Substitutions in a minibinder against Acinetobacter peptidoglycan-associated lipoprotein

The target is peptidoglycan-associated lipoprotein from Acinetobacter.

Target sequence: MNTIKYLALPLLTATLIMTGCASRKPAAEITTGTTPNSSTTVNTEGLSEDAALNTQNLAGASAKGVTAENKAFLAKRVVHFDYDSSELSNEDYQTLQAHAQFLKANANSKIALMGHTDERGTREYNMALGERRAKSVQSYLVTNGVASNQLEAVSYGKEMPINPGHDEAAWKENRRVELNYEAVPPLLK

Starting binder sequence: NDSDIDYDEYYKRLIELMKNKIEETKNDKSLSEEEKDEYIKFYTRFFKMYKRQLKRYREWKKLLQ

The predicted pose of the binder on its target:
Amino acid sequence: MNTIKYLALPLLTATLIMTGCASRKPAAEITTGTTPNSSTTVNTEGLSEDAALNTQNLAGASAKGVTAENKAFLAKRVVHFDYDSSELSNEDYQTLQAHAQFLKANANSKIALMGHTDERGTREYNMALGERRAKSVQSYLVTNGVASNQLEAVSYGKEMPINPGHDEAAWKENRRVELNYEAVPPLLK
Amino acid sequence: NDSDIDYDEYYKRLIELMKNKIEETKNDKSLSEEEKDEYIKFYTRFFKMYKRQLKRYREWKKLLQ
């Protein structure tokens, strides 16, 4: 399906394509990273499905690829960033490695990578920074073998502060990428 | 640090944020009707997604108990 998926918030937040002022569509749809239309891989879901039918997947979750070792990292659904940075920490890599293993084992699993910033700076600057953060996560997952059609990178810039405060404690909470499964999340029991 | 996040509260805050953004969009006189429709579709998609994440988290927590 080659539907055009334009996210309205990025268009309006970036003051859309205001006639050459070059408000970019926020990177949300174009930051799916590689080939959003690519479904070229032969689907082996039939074999995986047989193994998954015996899991405790009553809510659409899958235990396939969930191990005692990776379970604690799979429970983490947010990674945080320092001010003006899109660099991942060693702990972030452990979290993302666990999600990569799960996503590879579950070709029908889909995850949204949602980049956010704190309030400082312009909207356009922060849309780009949120995109870089989401893309850093996406790139790590793709490098570790996750198919690009399982990933959607979205930037909110500074528009969706989970903590609306104006101090470092709030800003630290807002500088984040959320790992939000849209289909087939890990079953962590 | 991520191990300290109360994800039940985290997702509830995001759900409430999406609800507030939808209402703000409906009442924003500076937006055309087409712009309102696109924003509302966007916020509604993520409102539904955060509701699913909260439900799944709560089901997972029950399995741990």

Binding was never measured, and all structures and effects described here are computed predictions.

Round 1 changes the starting binder by Y to W at position 7, Y to D at 10, F to L at 42 and F to W at 46. In the first helix, Y7 lies against target K76, R77 and V78, while Y10 touches target V78 and I162 and hydrogen bonds to R176 and E178. In the second helix, F42 and F46 meet target Y156 and M114, respectively. The variant shows reduced predicted binding, with no reliable pose. Replacing a ring with a short acid near target E178 may contribute, but the four effects cannot be separated.

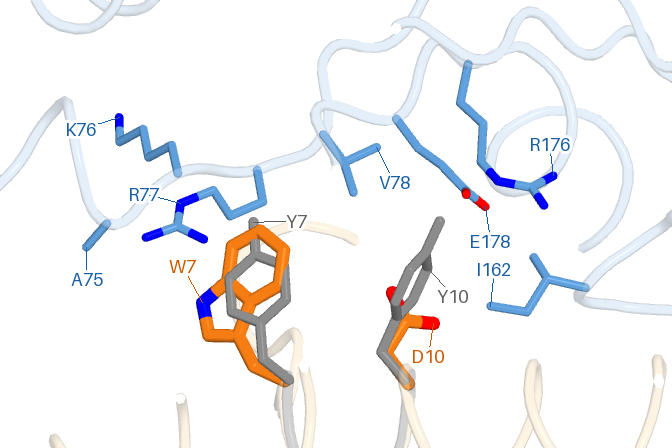
Y to W at 7 and Y to D at 10 near target K76, R77, V78 and E178, with old side chains gray, new ones orange and target residues blue. Dashes in these pictures mark polar contacts in a single prediction; the text goes by what most predictions agree on, which may be fewer bonds.

Round 2 makes Y to Q at position 39 and Y to F at 50, both in the second helix. Y39 touches target L12, and Y50 rests on and hydrogen bonds to target E178. The model says the pair weakens the interface, and it cannot place the binder with confidence. Phenylalanine lacks the hydroxyl that bonds to the carboxylate, a plausible but unisolated cause.

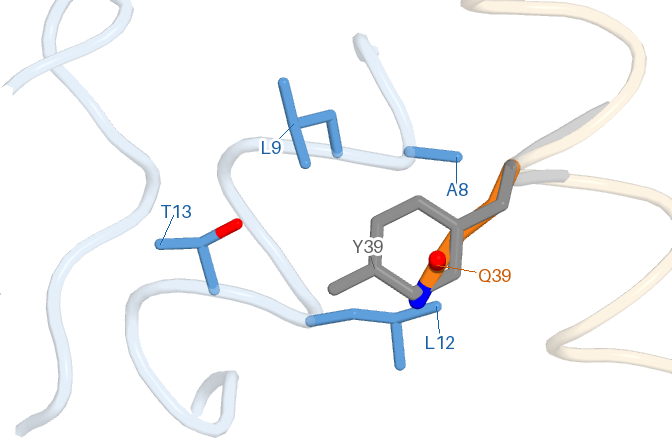
Y to Q at 39 near target L9 and L12.

Round 3 makes L to K at position 17, where the first helix contacts target M160. With lysine, the binder is predicted to bind less tightly, and its placement becomes uncertain. A charged side chain probably suits the nonpolar methionine poorly.

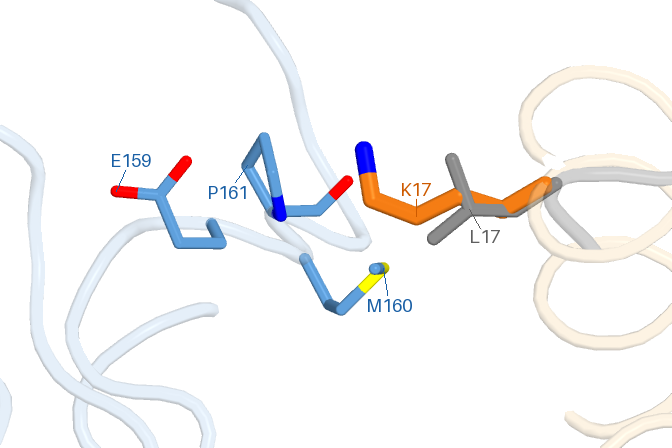
L to K at 17 near target E159, M160 and P161.

Round 4 makes L to F at position 14, whose leucine sits against target I162. The substitution appears detrimental to predicted binding, and no dependable pose emerges. Both side chains are hydrophobic, so the rigid, larger ring may simply be the wrong shape.

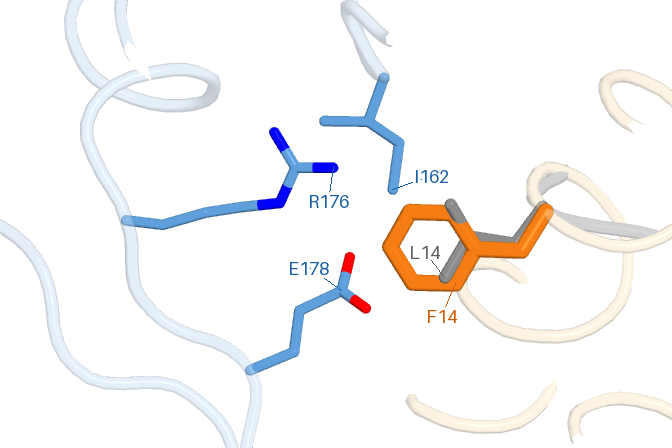
L to F at 14 near target I162, R176 and E178.

Round 5 combines Y to S at position 10 with R to E at 52. Y10 spans target V78, I162, R176 and E178, whereas R52 has no lasting target contact. Predicted affinity turns out lower, without a settled pose. Serine is probably too short to replace the tyrosine's packing and hydrogen bonds, although the charge reversal could also matter.

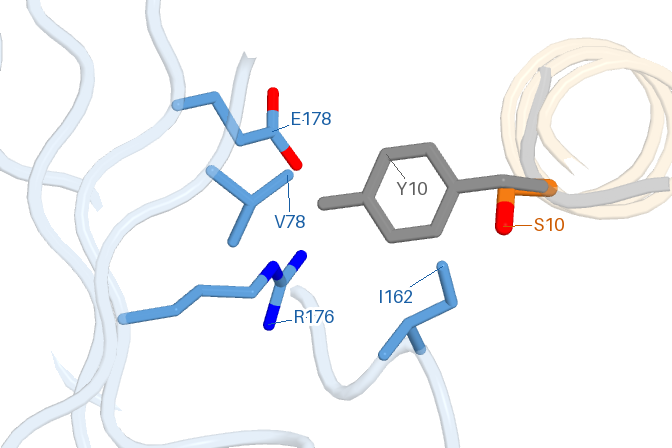
Y to S at 10 near target V78, I162, R176 and E178.

Round 6 makes Y to D at position 7, L to F at 17, L to N at 31 and E to L at 38. Y7 covers target K76 to V78 and bonds to the R77 backbone, L17 meets target M160, and the other two have no regular target partner. The variant shows reduced predicted binding and is not reliably docked. Losing the ring at 7 is one possible explanation among several.

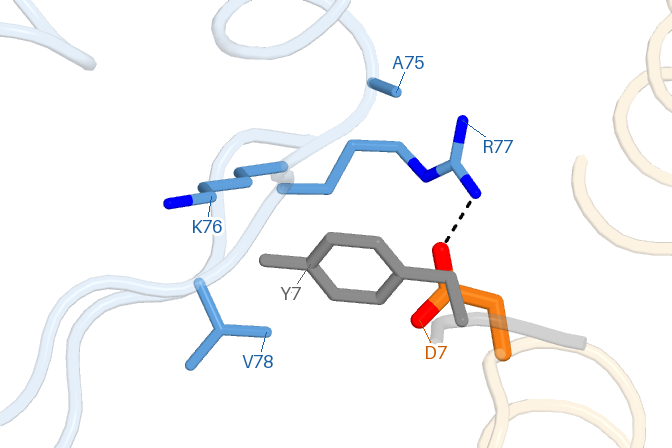
Y to D at 7 near target K76, R77 and V78.

Round 7 makes Y to E at position 39 and M to F at 49. Y39 touches target L12, and M49, in the second helix, touches target M114 and N180. The model says the interface is about as strong as before. In a shifted pose, E39 forms a salt bridge with target R24, and F49 keeps the methionine's partners. Binder Y11 gains a hydrogen bond to target R77 while binder K21 leaves target M160, so gains and losses may cancel. The starting sequence remains the best design so far.

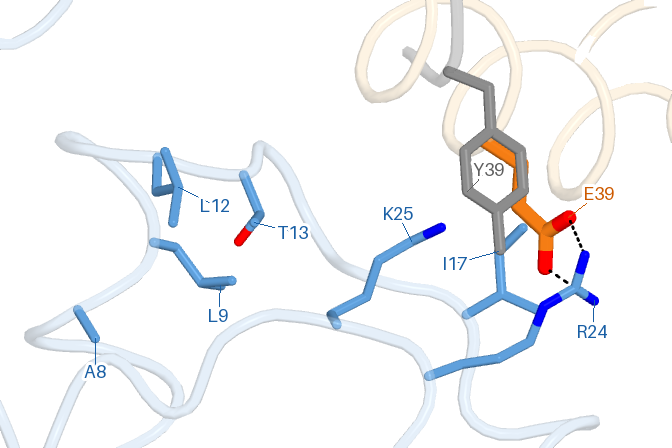
Y to E at 39 near target L12 and R24.

Round 8 makes L to I at position 14, M to W at 49, Y to F at 50 and Q to L at 53. L14 contacts target I162, M49 target M114 and N180, and Y50 target E178, while Q53 only grazes target R77, N180 and Y181. With these substitutions, the binder is expected to bind less tightly, and the pose is unresolved. The hydroxyl at 50 is again missing, but the bulk of W49 or either other change could be responsible.

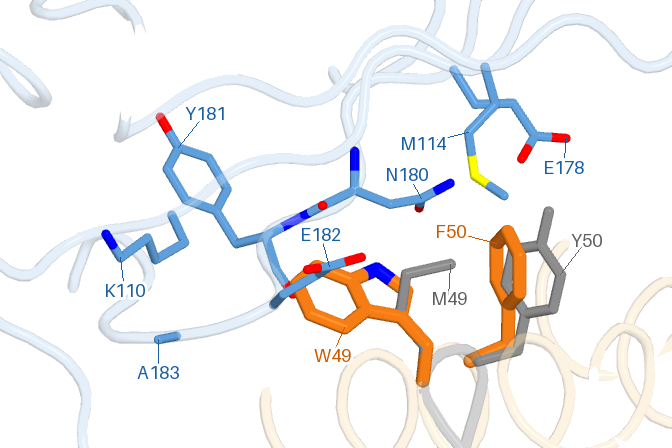
M to W at 49 and Y to F at 50 near target M114, E178 and N180.

Round 9 makes Y to F at position 11, a first-helix residue that just brushes target R77. This appears detrimental to modelled binding, leaving no trustworthy pose. So light a contact does not explain the result, although the hydrogen bond seen in round 7 suggests a use for the hydroxyl.

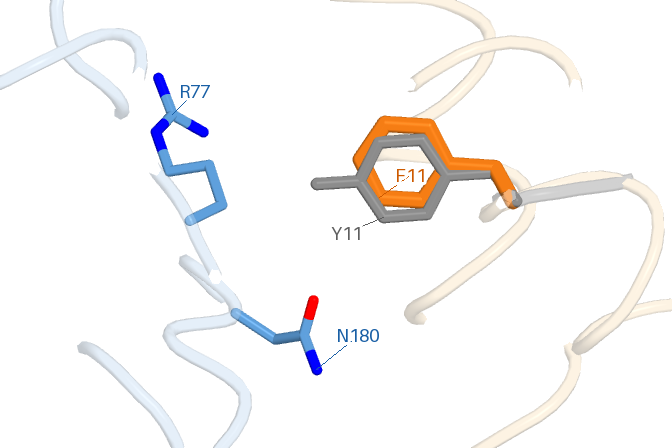
Y to F at 11 near target R77 and N180.

Round 10 makes L to V at position 17, Y to E at 39, M to H at 49 and R to K at 52. L17 touches target M160, Y39 target L12, and M49 target M114 and N180, while R52 has no persistent partner. Predicted affinity turns out much higher, and all four are carried into the best design so far. The binder shifts, and H49 hydrogen bonds to target N180 and the A183 backbone while resting on V184 and P185. K52 forms a salt bridge with target E182. V17 only skims target P161 and I162, and E39 has no stable contact. The new polar pairings along the second helix are a likely source of the gain, though no substitution is isolated.

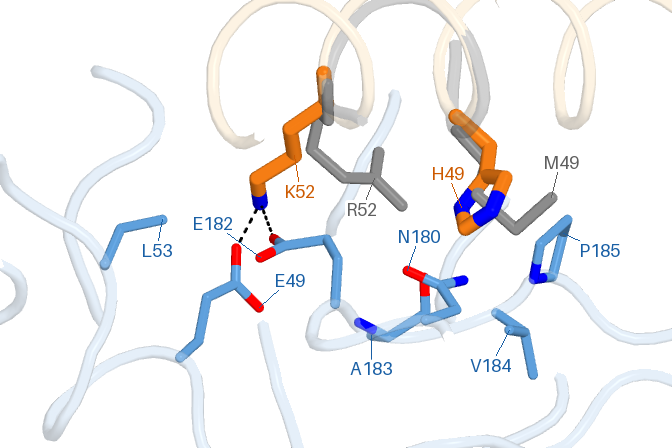
M to H at 49 and R to K at 52 near target N180, E182, A183 and V184.

Round 11 makes K to Y at position 48, a second-helix site with no sustained target contact. The variant shows reduced predicted binding. Y48 finds no partner either, but the pose moves, separating binder F42, R45 and H49 from target L187, L188 and V184, respectively, while other contacts form. The effect seems indirect, and its cause is unclear.

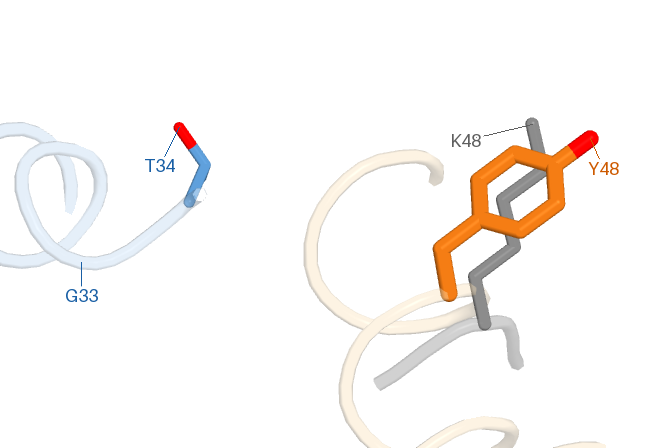
K to Y at 48 near target G33 and T34.

Round 12 makes Y to F at position 50 and L to E at 64. Y50 hydrogen bonds to target E178, and L64, at the end of the second helix, nestles among target V66, K71, L74 and A75. The model says these weaken the interface. In the altered pose, F50 lies on target M160 without the E178 bond, and E64 contacts target L188 instead. Each substitution gives up a chemically well-matched contact, so either could account for the loss.

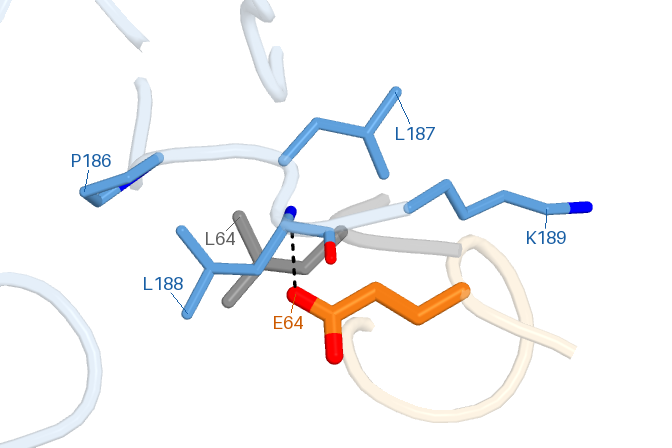
L to E at 64 near target L187, L188 and K189.

Round 13 makes F to V at position 46, K to L at 48, R to K at 56 and Y to L at 57. F46 touches target Y156, M160 and P185, K48 has no fixed partner, R56 forms a salt bridge with target E182, and Y57 lies on target R77. With this set, the binder is predicted to bind far less tightly, and no credible pose remains. Several second-helix contacts change together, so the cause cannot be assigned.

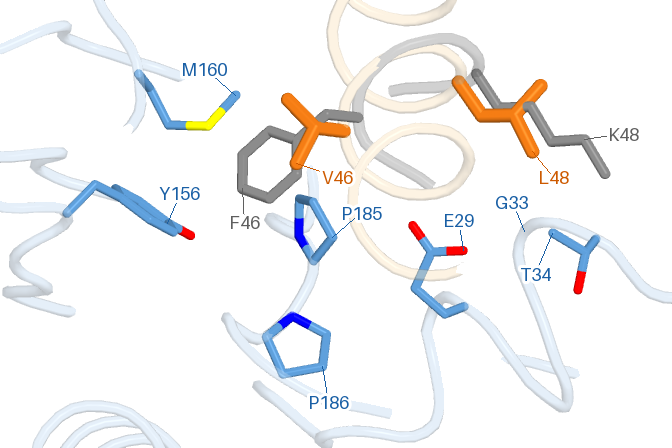
F to V at 46 and K to L at 48 near target Y156, M160 and P185.

Round 14 makes L to E at position 14, next to target I162. The substitution appears highly detrimental to predicted binding, and the model settles on no pose. It would put a carboxylate against a hydrophobic residue and near target E178. Together with round 4, this suggests that the site needs both nonpolar character and roughly the shape of leucine.

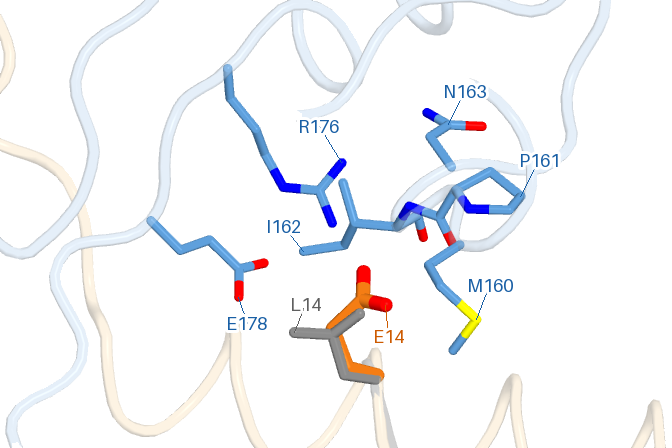
L to E at 14 near target I162, R176 and E178.

Round 15 makes R to W at position 13, F to A at 46, K to D at 48 and E to W at 59. R13 rests on target I162 and pairs with E173, F46 meets target Y156, M160 and P185, E59 touches target L58, and K48 lacks a steady partner. Predicted affinity turns out much lower, with no secure placement. Tryptophan cannot keep the salt bridge at 13, but that is only one candidate cause.

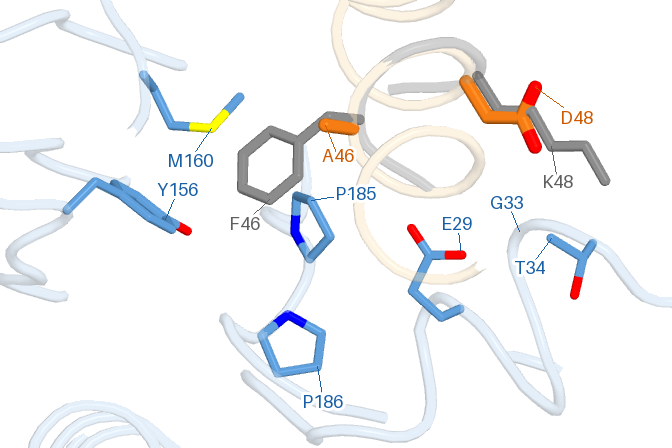
F to A at 46 and K to D at 48 near target Y156, M160 and P185.

Round 16 makes I to H at position 5, in the N-terminal loop, where isoleucine lightly touches target V78 and H80. The variant shows reduced predicted binding. H5 holds no contact, and binder Y7 loses a hydrogen bond to the target V78 backbone, although binder Y10 gains packing on target R176 and E178. Isoleucine may help to seat this end of the binder.

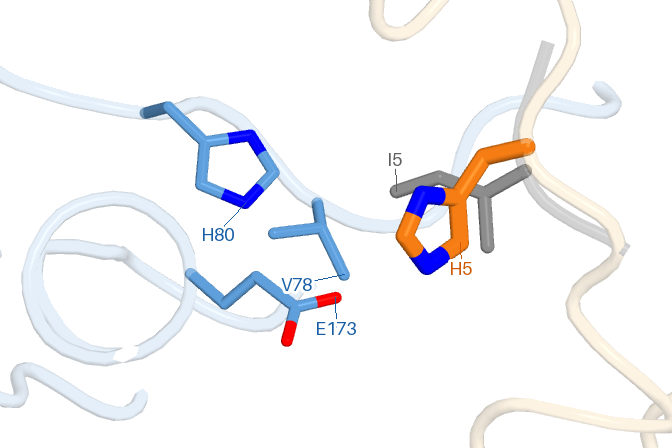
I to H at 5 near target V78, H80 and E173.

Round 17 makes F to A at position 46 alone, removing the ring that meets target Y156, M160 and P185. The model says this strengthens the interface, and the variant becomes the best design so far. A46 touches only target M160. As the pose adjusts, binder F42 moves from target L187 to Y156, Y10 packs against target E178, and Y11 bonds to target R77. The smaller side chain may let the helices settle better. The loss in round 15 therefore probably arises from the accompanying substitutions.

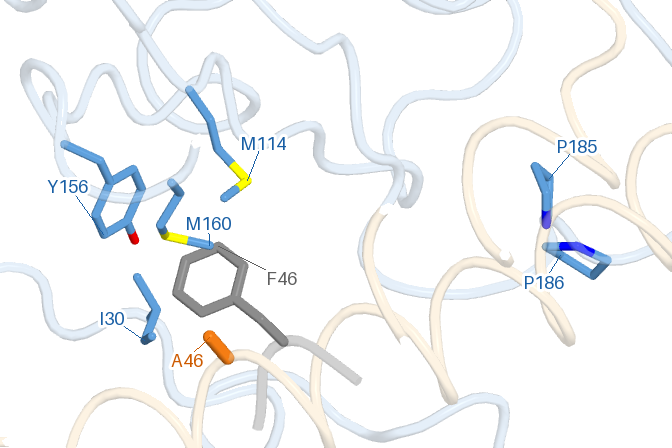
F to A at 46 near target Y156, M160 and P185.

Round 18 makes R to N at position 45 and R to L at 56. R45 now forms a salt bridge with target E29, and R56 lies on target E182 and bonds to the Y181 backbone. With both substitutions, the binder is predicted to bind more tightly, and both are kept. N45 has no consistent contact, while L56 rests on target E182 and A183. After another shift, binder K52, Q53 and W60 hydrogen bond to the backbone of target E182, Y181 and A183, respectively, and the Y11 bond disappears. Removing two long, charged side chains may let the helix approach this backbone, though their separate contributions are unknown.

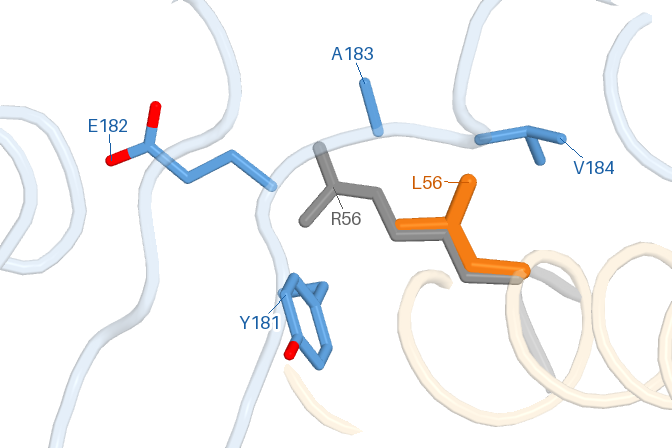
R to L at 56 near target Y181, E182 and A183.

The best design overall is that of round 18, carrying V17, E39, N45, A46, H49, K52 and L56. It is predicted to bind far better than the start, with a confidently modelled interface.

Final binder sequence: NDSDIDYDEYYKRLIEVMKNKIEETKNDKSLSEEEKDEEIKFYTNAFKHYKKQLKLYREWKKLLQ

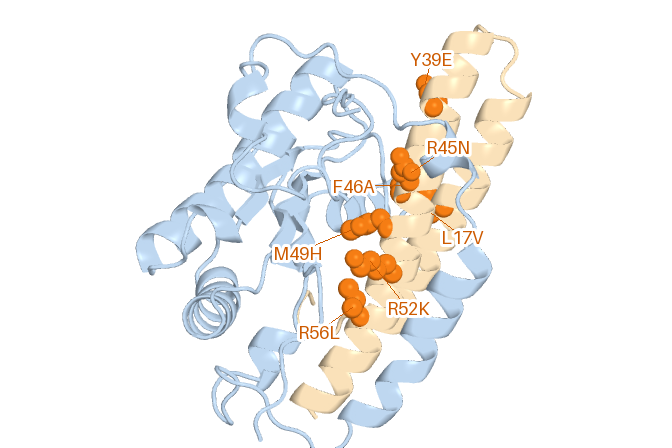
The final complex, with the target pale blue, the binder pale orange and side chains that differ from the start as orange spheres.

On the binder's first helix, the predictions favor tyrosine at 7 against target K76 to V78, tyrosine at 10 bonding to target R176 and E178, leucine at 14 on target I162, and arginine at 13 paired with target E173. On the second, they favor phenylalanine at 42 near target Y156, a small alanine at 46 over target M160, histidine at 49 bonding to target N180, and tyrosine at 50 bonding to target E178. Binder K52, Q53 and W60 offer hydrogen bonds to the target backbone from Y181 to A183, with leucine at 56 alongside, and leucine at 64 fits the patch around target V66 and L74. Most of these preferences rest on modelled contacts or grouped substitutions. Single substitutions give firmer predicted support for alanine at 46, and for avoiding an acid or an aromatic ring at 14, lysine at 17, histidine at 5, phenylalanine at 11 and tyrosine at 48.